The target was a putative pterin-4-alpha-carbinolamine dehydratase from Flavobacteriaceae.

Target sequence: MEKLSSKQIKDQMSSLEGWEFVNDGIETSFEFKNFKEAFTVMTRIAFECEAQNHHPEWSNVYNSLNIRLSTHDAKGVTEKDFTLARSIEKIIESE

Starting minibinder sequence: DPPPKAKNKLDLRLTVTLDSKKGILILAVKGEKEITDWLIKKAGSVEKFQEFLYEEFMKVAPEYMDVDNTTVRIDLIDLETGEIDSKEFKN

Modelled complex:
Amino acid sequence: MEKLSSKQIKDQMSSLEGWEFVNDGIETSFEFKNFKEAFTVMTRIAFECEAQNHHPEWSNVYNSLNIRLSTHDAKGVTEKDFTLARSIEKIIESE
Amino acid sequence: DPPPKAKNKLDLRLTVTLDSKKGILILAVKGEKEITDWLIKKAGSVEKFQEFLYEEFMKVAPEYMDVDNTTVRIDLIDLETGEIDSKEFKN
């Protein structure tokens, strides 16, 4: 999977509200009502990660979830990162 | 008590692994000891925390797979030491 160009990243980012391109990765954060709700969403995301064989760097403290996506082997952002980001957003919307 | 602050960016990580041939579904929860200890204290014990995770996990898992006759294993993994506290639940 090839690293996306700056133009490709800009185009893909235009459809992802709330995400930022930072240090060769894409990042976002979510806040939930409590740990239970954060855990439920993390569980759904975990199933998607297994299905796509692609895993985020993520951080959860109680009701807060921070997510960073990058493709380590490509040393940057690839289409896999955007595909997973879109799946994550769909999960958040169906909450 | 307020939740402790993370010392690094990977405070709690969930991984789901399915071994359909053995009928085993594994939820691995890897986190900093301070965060997991705080969650364990809120639940009352390690076993009660694992029961909580199992119950919440099973509300979601059927949406993604057939859970009939599946053993679910909840692994609590210390991020720094790699120590594992496991409990199996039969569905």

All structures and binding effects were predicted computationally, and none was measured experimentally.

## Trial 1: L25F

L25F, in the binder's second strand, was expected to enhance affinity, and this variant became the parent sequence. Neither leucine nor phenylalanine touched the target consistently, so direct contact did not explain the gain. Nearby, target Phe47 lost its contact with binder Val16 and gained one with binder Met65.

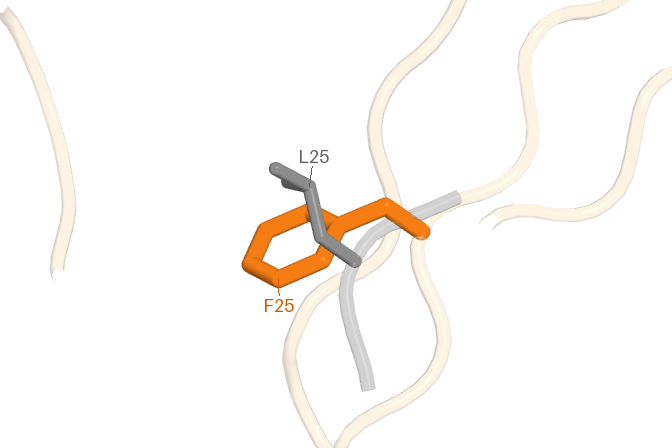
L25F, with no target residue near enough to draw; close-ups show old side chains in gray, new ones in orange and target residues in blue. Each close-up shows one of several predicted models, with close polar atoms joined by dashes; the description keeps to bonds found in a majority of the models.

## Trial 2: L18Y

A reduction in affinity was predicted for L18Y, in the first strand. Binder Leu18 had rested against target Glu50, whereas the bulkier tyrosine found no stable partner. New contacts from binder Asp11 and Val16 to target Val61 and Phe47, respectively, apparently did not compensate.

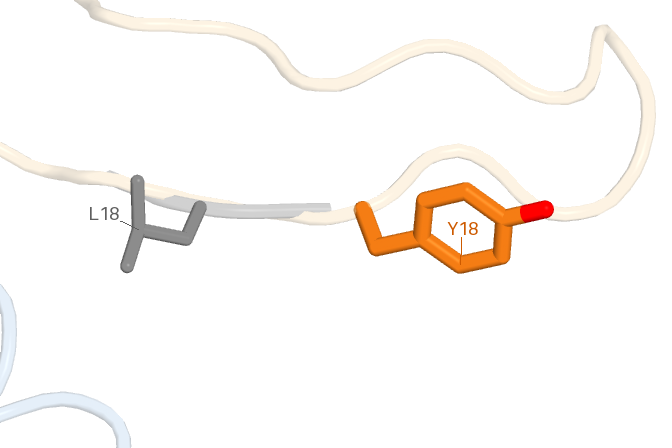
L18Y, with the old binder overlaid on the new pose and no target residue in range.

## Trial 3: E56P

E56P, in the second helix, was expected to reduce affinity. Proline kept the glutamate's contacts with target Lys36 and Phe39, and binder Glu55 gained a salt bridge to that lysine. The contacts thus offered little explanation, although proline lacks a backbone amide hydrogen and may have strained the helix.

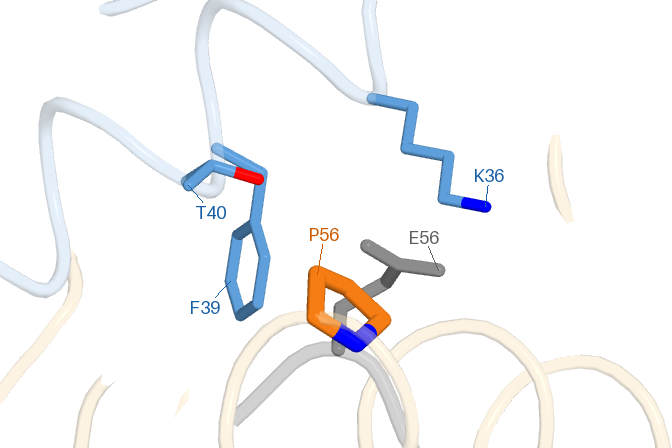
E56P beside target Lys36, Phe39 and Thr40.

## Trial 4: R13F

Predicted affinity was essentially unchanged by R13F, in the first strand. Binder Arg13 had only grazed target Trp58 and Ser59. Phenylalanine lay against Trp58, but this aromatic contact brought no evident benefit, and the parent sequence was retained.

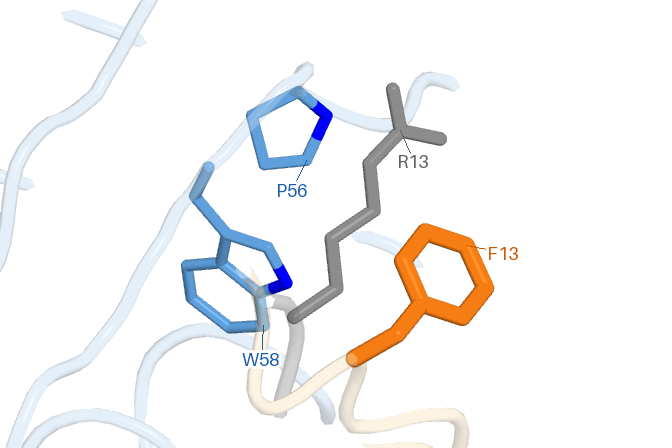
R13F near target Pro56 and Trp58, with the old binder overlaid on the new pose.

## Trial 5: L12T

The first-strand replacement L12T was expected to have little effect on affinity and was not adopted. Binder Leu12 had contacted target Asn60, while the smaller, polar threonine only brushed target Trp58 and Ser59. The leucine contact therefore seemed dispensable in this background.

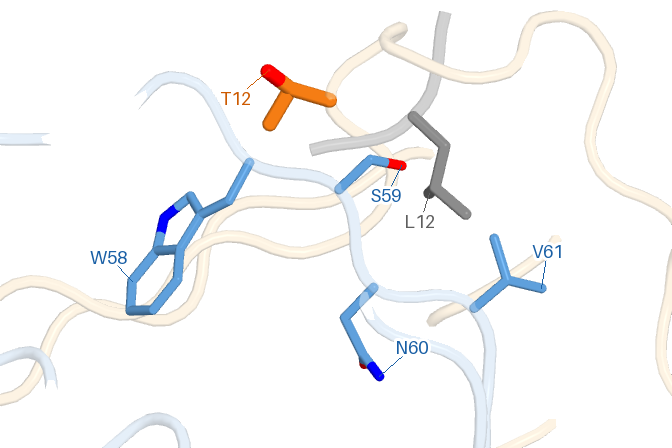
L12T near target Trp58, Ser59, Asn60 and Val61.

## Trial 6: E63Q

E63Q, in the second helix, lowered the predicted affinity. Binder Glu63 had formed a salt bridge with target Arg44, which the neutral glutamine scarcely reached. Losing the charge pair plausibly carried a cost in this binding arrangement.

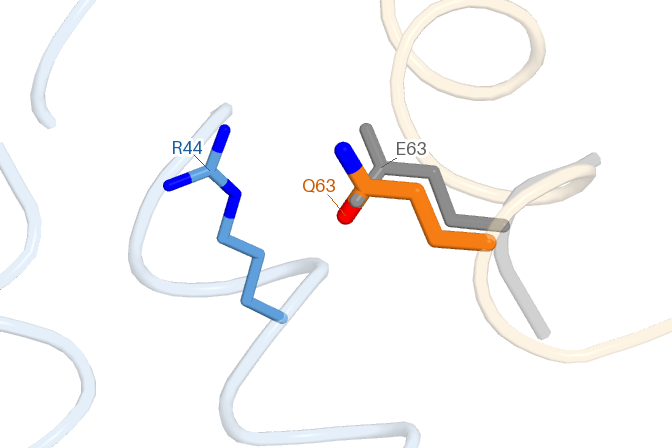
E63Q beside target Arg44.

## Trial 7: V16I+E63N

V16I+E63N was expected to enhance affinity greatly, and the variant became the new parent sequence. In the first strand, binder Val16 had contacted target Ala46, whereas the longer isoleucine met target Phe39. In the second helix, Asn63 gave up the salt bridge to target Arg44 and made no lasting contact.

The binder also settled into a different position. Its Phe25 gained contacts with target Ala46 and Phe47, and its Leu10 with target Ser59, while its Val60 left Phe47. Better coverage of the target's hydrophobic helical face may have outweighed the lost salt bridge, but neither replacement was tested alone, so the gain could not be assigned to either.

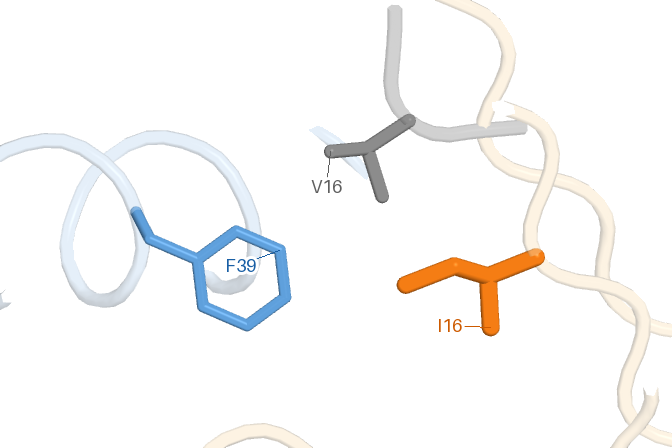
V16I beside target Phe39, with the old binder overlaid on the new pose.

## Trial 8: F49L+F57L

A large loss of affinity was predicted for F49L+F57L, both in the second helix. Binder Phe49 had contacted target Phe35, which Leu49 did not reach. Binder Phe57 had spanned target Phe39, Thr43 and Phe47, of which Leu57 kept only Phe47. The binder moved, separating its Phe25 from target Ala46 and Glu50. The leucines probably covered this aromatic surface less fully, though their individual effects were unresolved.

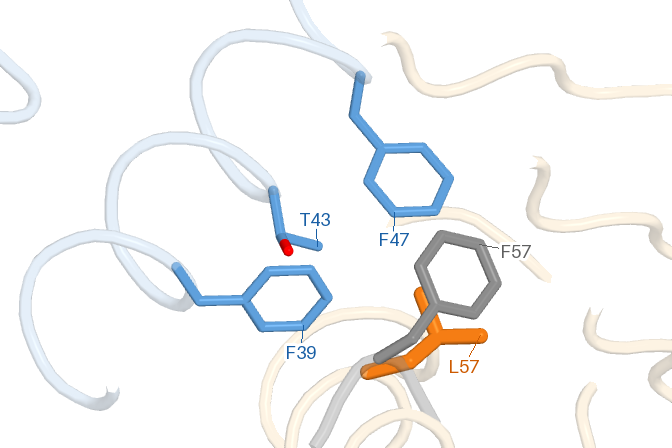
F57L near target Phe39, Thr43 and Phe47.

## Trial 9: L53R

L53R, in the second helix, was expected to reduce affinity sharply. Arginine contacted target Phe35 and Phe39 as leucine had, but placed a charge in a nonpolar environment, a likely penalty. Binder Lys30 also lost its backbone hydrogen bond with target Trp58, and binder Glu32 its contact with target Val61.

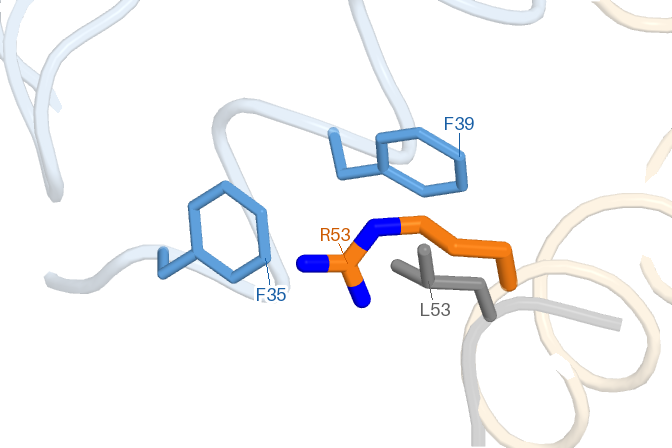
L53R beside target Phe35 and Phe39.

## Trial 10: K30Y+E56L

With K30Y+E56L, predicted affinity fell substantially. In the second strand, binder Lys30 had formed backbone-to-backbone hydrogen bonds with target Trp58 and Asn60, whereas Tyr30 made no persistent contact. Leu56, in the second helix, preserved the contacts with target Lys36 and Phe39. The binder was displaced, its Ile16 leaving target Phe39 and its Phe25 leaving target Ala46 and Phe47. Lost strand pairing was a plausible cause, but removal of the acidic side chain near Lys36 could also have contributed.

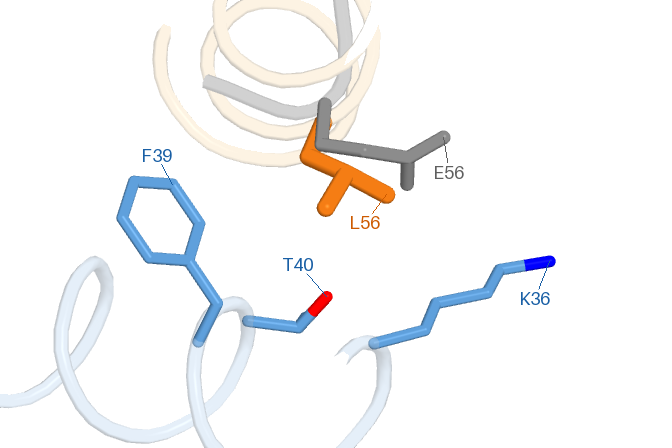
E56L near target Lys36, Phe39 and Thr40.

## Trial 11: I16T+G31L

I16T+G31L was expected to reduce affinity markedly. In the first strand, the smaller, polar Thr16 lost the isoleucine's contact with target Phe39. In the second, binder Gly31 had lightly touched target Asn60, but leucine had no regular partner. The binder reoriented, and its Phe25 and Leu27 both left target Ala46. Either reduced hydrophobic contact or added bulk beside the paired strands might have been responsible.

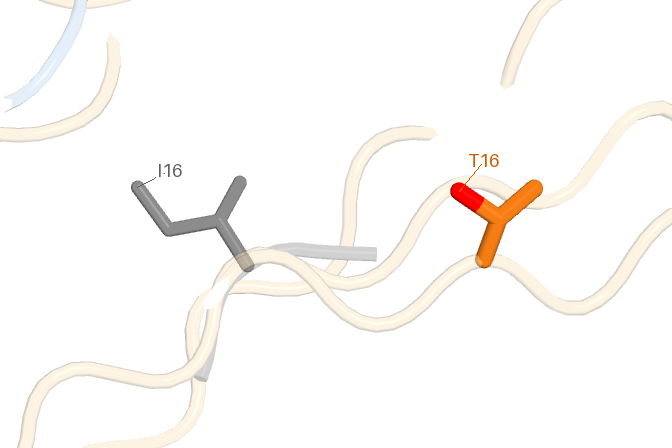
I16T, with the old binder overlaid on the new pose and no target residue in range.

## Trial 12: L14V+F25W

Much lower affinity was predicted for L14V+F25W. In the first strand, binder Leu14 had only skimmed target Phe39, while valine contacted both Phe39 and Met42. In the second, Trp25 retained the phenylalanine's contacts with target Phe47 and Glu50 but not Ala46. The binding geometry changed, breaking the hydrogen bond from binder Ala28 to target Trp58 and the contact of binder Val29 with target Met42. Together, the replacements appeared to unseat the second strand.

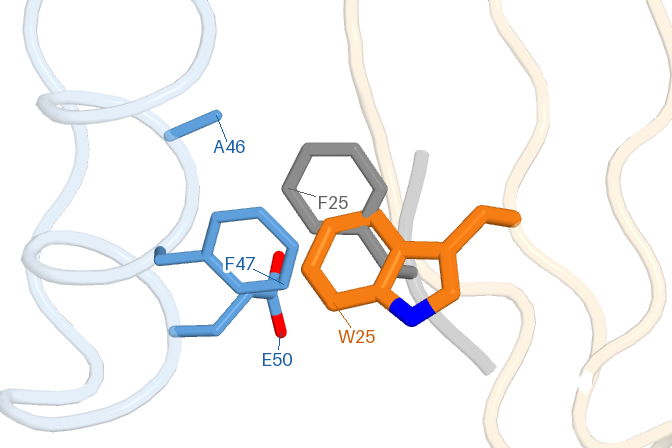
F25W near target Ala46, Phe47 and Glu50, with the old binder overlaid on the new pose.

## Trial 13: K30R

K30R, in the second strand, was expected to leave affinity about the same and was not carried forward. Arginine preserved the backbone hydrogen bonds with target Trp58 and Asn60 and added a contact with target Ser59. Such bonds do not directly involve the side chain, which may explain why another long, basic residue was tolerated.

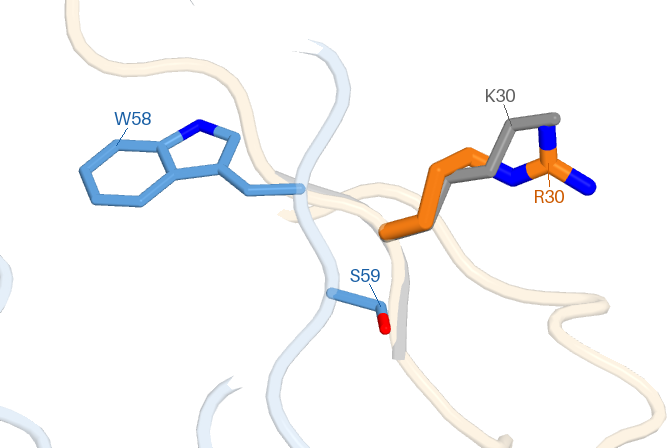
K30R beside target Trp58 and Ser59.

## Trial 14: F25Y+E56D

F25Y+E56D greatly reduced the predicted affinity. Tyr25, in the second strand, lost the phenylalanine's contacts with target Ala46, Phe47 and Glu50. Asp56, in the second helix, stayed against target Phe39 and formed a salt bridge with target Lys36 and a hydrogen bond with target Thr40. However, the binder changed position, its Leu27 leaving target Ala46 and its Ala28 no longer bonding to target Trp58. The new polar interactions apparently could not offset the disruption along the strand.

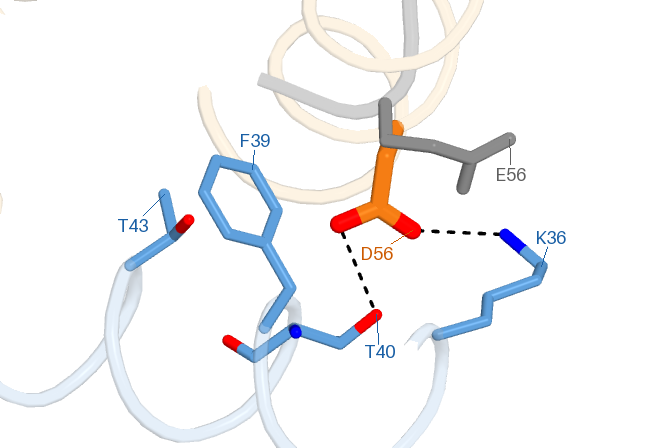
E56D near target Lys36, Phe39, Thr40 and Thr43.

## Trial 15: L27V

The single replacement L27V, in the second strand, was expected to reduce affinity considerably. Binder Leu27 had lain against target Met42 and Ala46, whereas the shorter valine made only marginal contact with target Phe39. As the binder moved, its Ile16 lost target Phe39 and its Phe25 lost target Ala46. The reach of leucine thus seemed important for seating the strands against the target helix.

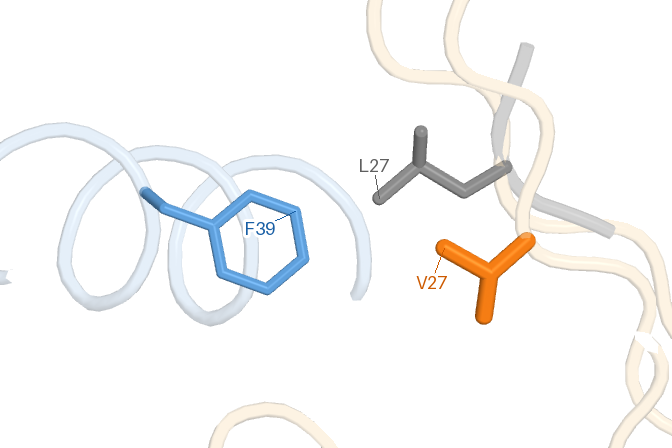
L27V near target Phe39, with the old binder overlaid on the new pose.

## Trial 16: I24Y+L53W

A steep decline in affinity was predicted for I24Y+L53W. In the second strand, both Ile24 and Tyr24 only grazed target Glu50. In the second helix, Trp53 kept the leucine's contacts with target Phe35 and Phe39 and extended to Met42, while binder Val60 lost target Arg44. The contacts did not clearly explain the decline; crowding by tryptophan was possible but was not tested separately.

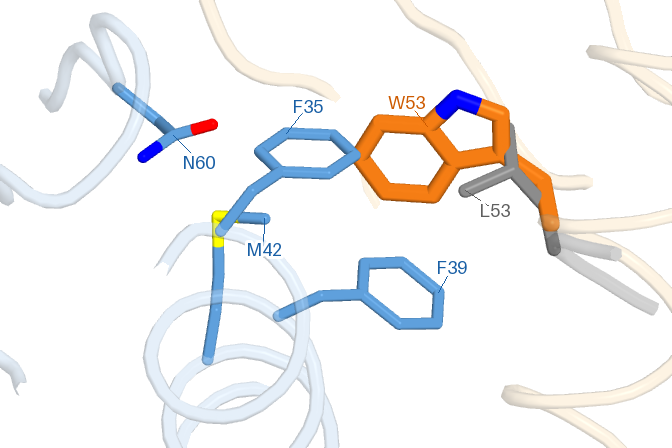
L53W near target Phe35, Phe39, Met42 and Asn60.

## Trial 17: F25L+F49Y

F25L+F49Y was expected to reduce affinity strongly. Restoring leucine at binder position 25, in the second strand, removed the contacts with target Ala46, Phe47 and Glu50. Tyr49, in the second helix, only brushed target Phe35, against which phenylalanine had rested. The binder also slipped, its Ile16 leaving target Phe39 and its Leu27 leaving target Ala46. The outcome agreed with the preference for Phe25 in trial 1, although the added hydroxyl at position 49 may have contributed.

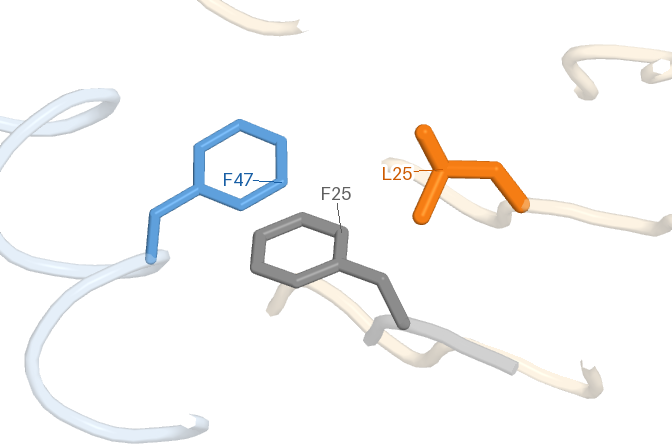
F25L near target Phe47, with the old binder overlaid on the new pose.

## Trial 18: A28G

No appreciable change in affinity was predicted for A28G, in the second strand, and the parent sequence was kept. Glycine maintained the backbone hydrogen bond to target Trp58, suggesting that the methyl group was unnecessary. Binder Phe25 lost its contacts with target Ala46, Phe47 and Glu50, while binder Ile26 gained one with Phe47. The Phe25 contacts therefore did not appear indispensable.

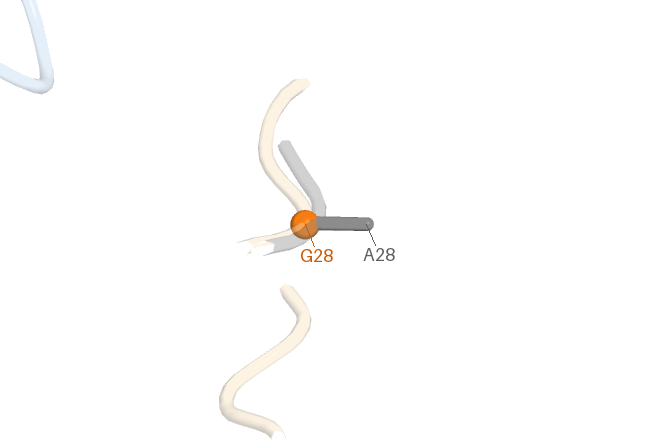
A28G, with no target residue near enough to draw.

## Final design and target preferences

The best design, from trial 7, carried V16I+L25F+E63N. Its interface was modelled with confidence, and its expected affinity was far above that of the starting minibinder.

Final sequence: DPPPKAKNKLDLRLTITLDSKKGIFILAVKGEKEITDWLIKKAGSVEKFQEFLYEEFMKVAPNYMDVDNTTVRIDLIDLETGEIDSKEFKN

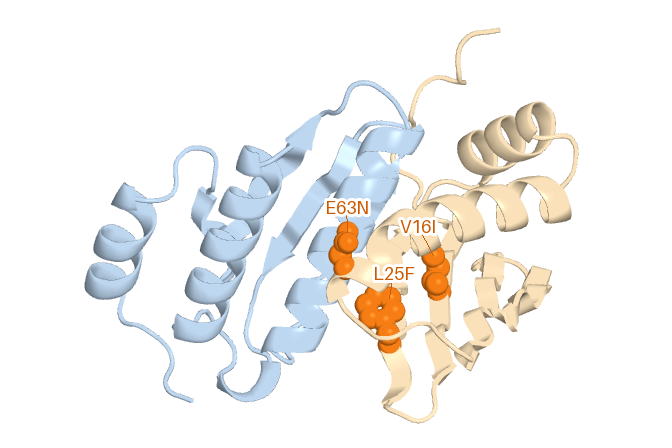
The final complex, with the target in pale blue, the binder in pale orange and side chains differing from the start as orange spheres.

The predictions favored closely fitting nonpolar side chains across the target's helical face of Phe35, Phe39, Met42, Thr43, Ala46 and Phe47. Binder Ile16, Phe25 and Leu27 supplied these from the strands, and Phe49, Leu53 and Phe57 from the second helix. Single replacements supported phenylalanine at 25 and leucine at 27 and 53; the evidence for Ile16, Phe49 and Phe57 came from paired changes.

The models also favored backbone hydrogen bonding from binder positions 28 and 30 to the target strand at Trp58 and Asn60. Alanine or glycine served at 28, and lysine or arginine at 30. Glutamate remained the preferred residue at binder position 56, beside target Lys36, whereas the salt bridge to target Arg44 seemed useful in the earlier arrangement but was absent from the best one.

The predictions argued against shortening binder Leu27, placing arginine at 53 or introducing proline at 56. Larger aromatic residues and extra polar bonds were no assurance of improvement, and most of the large predicted losses accompanied displacement of the binder and loss of its second-strand contacts with the target.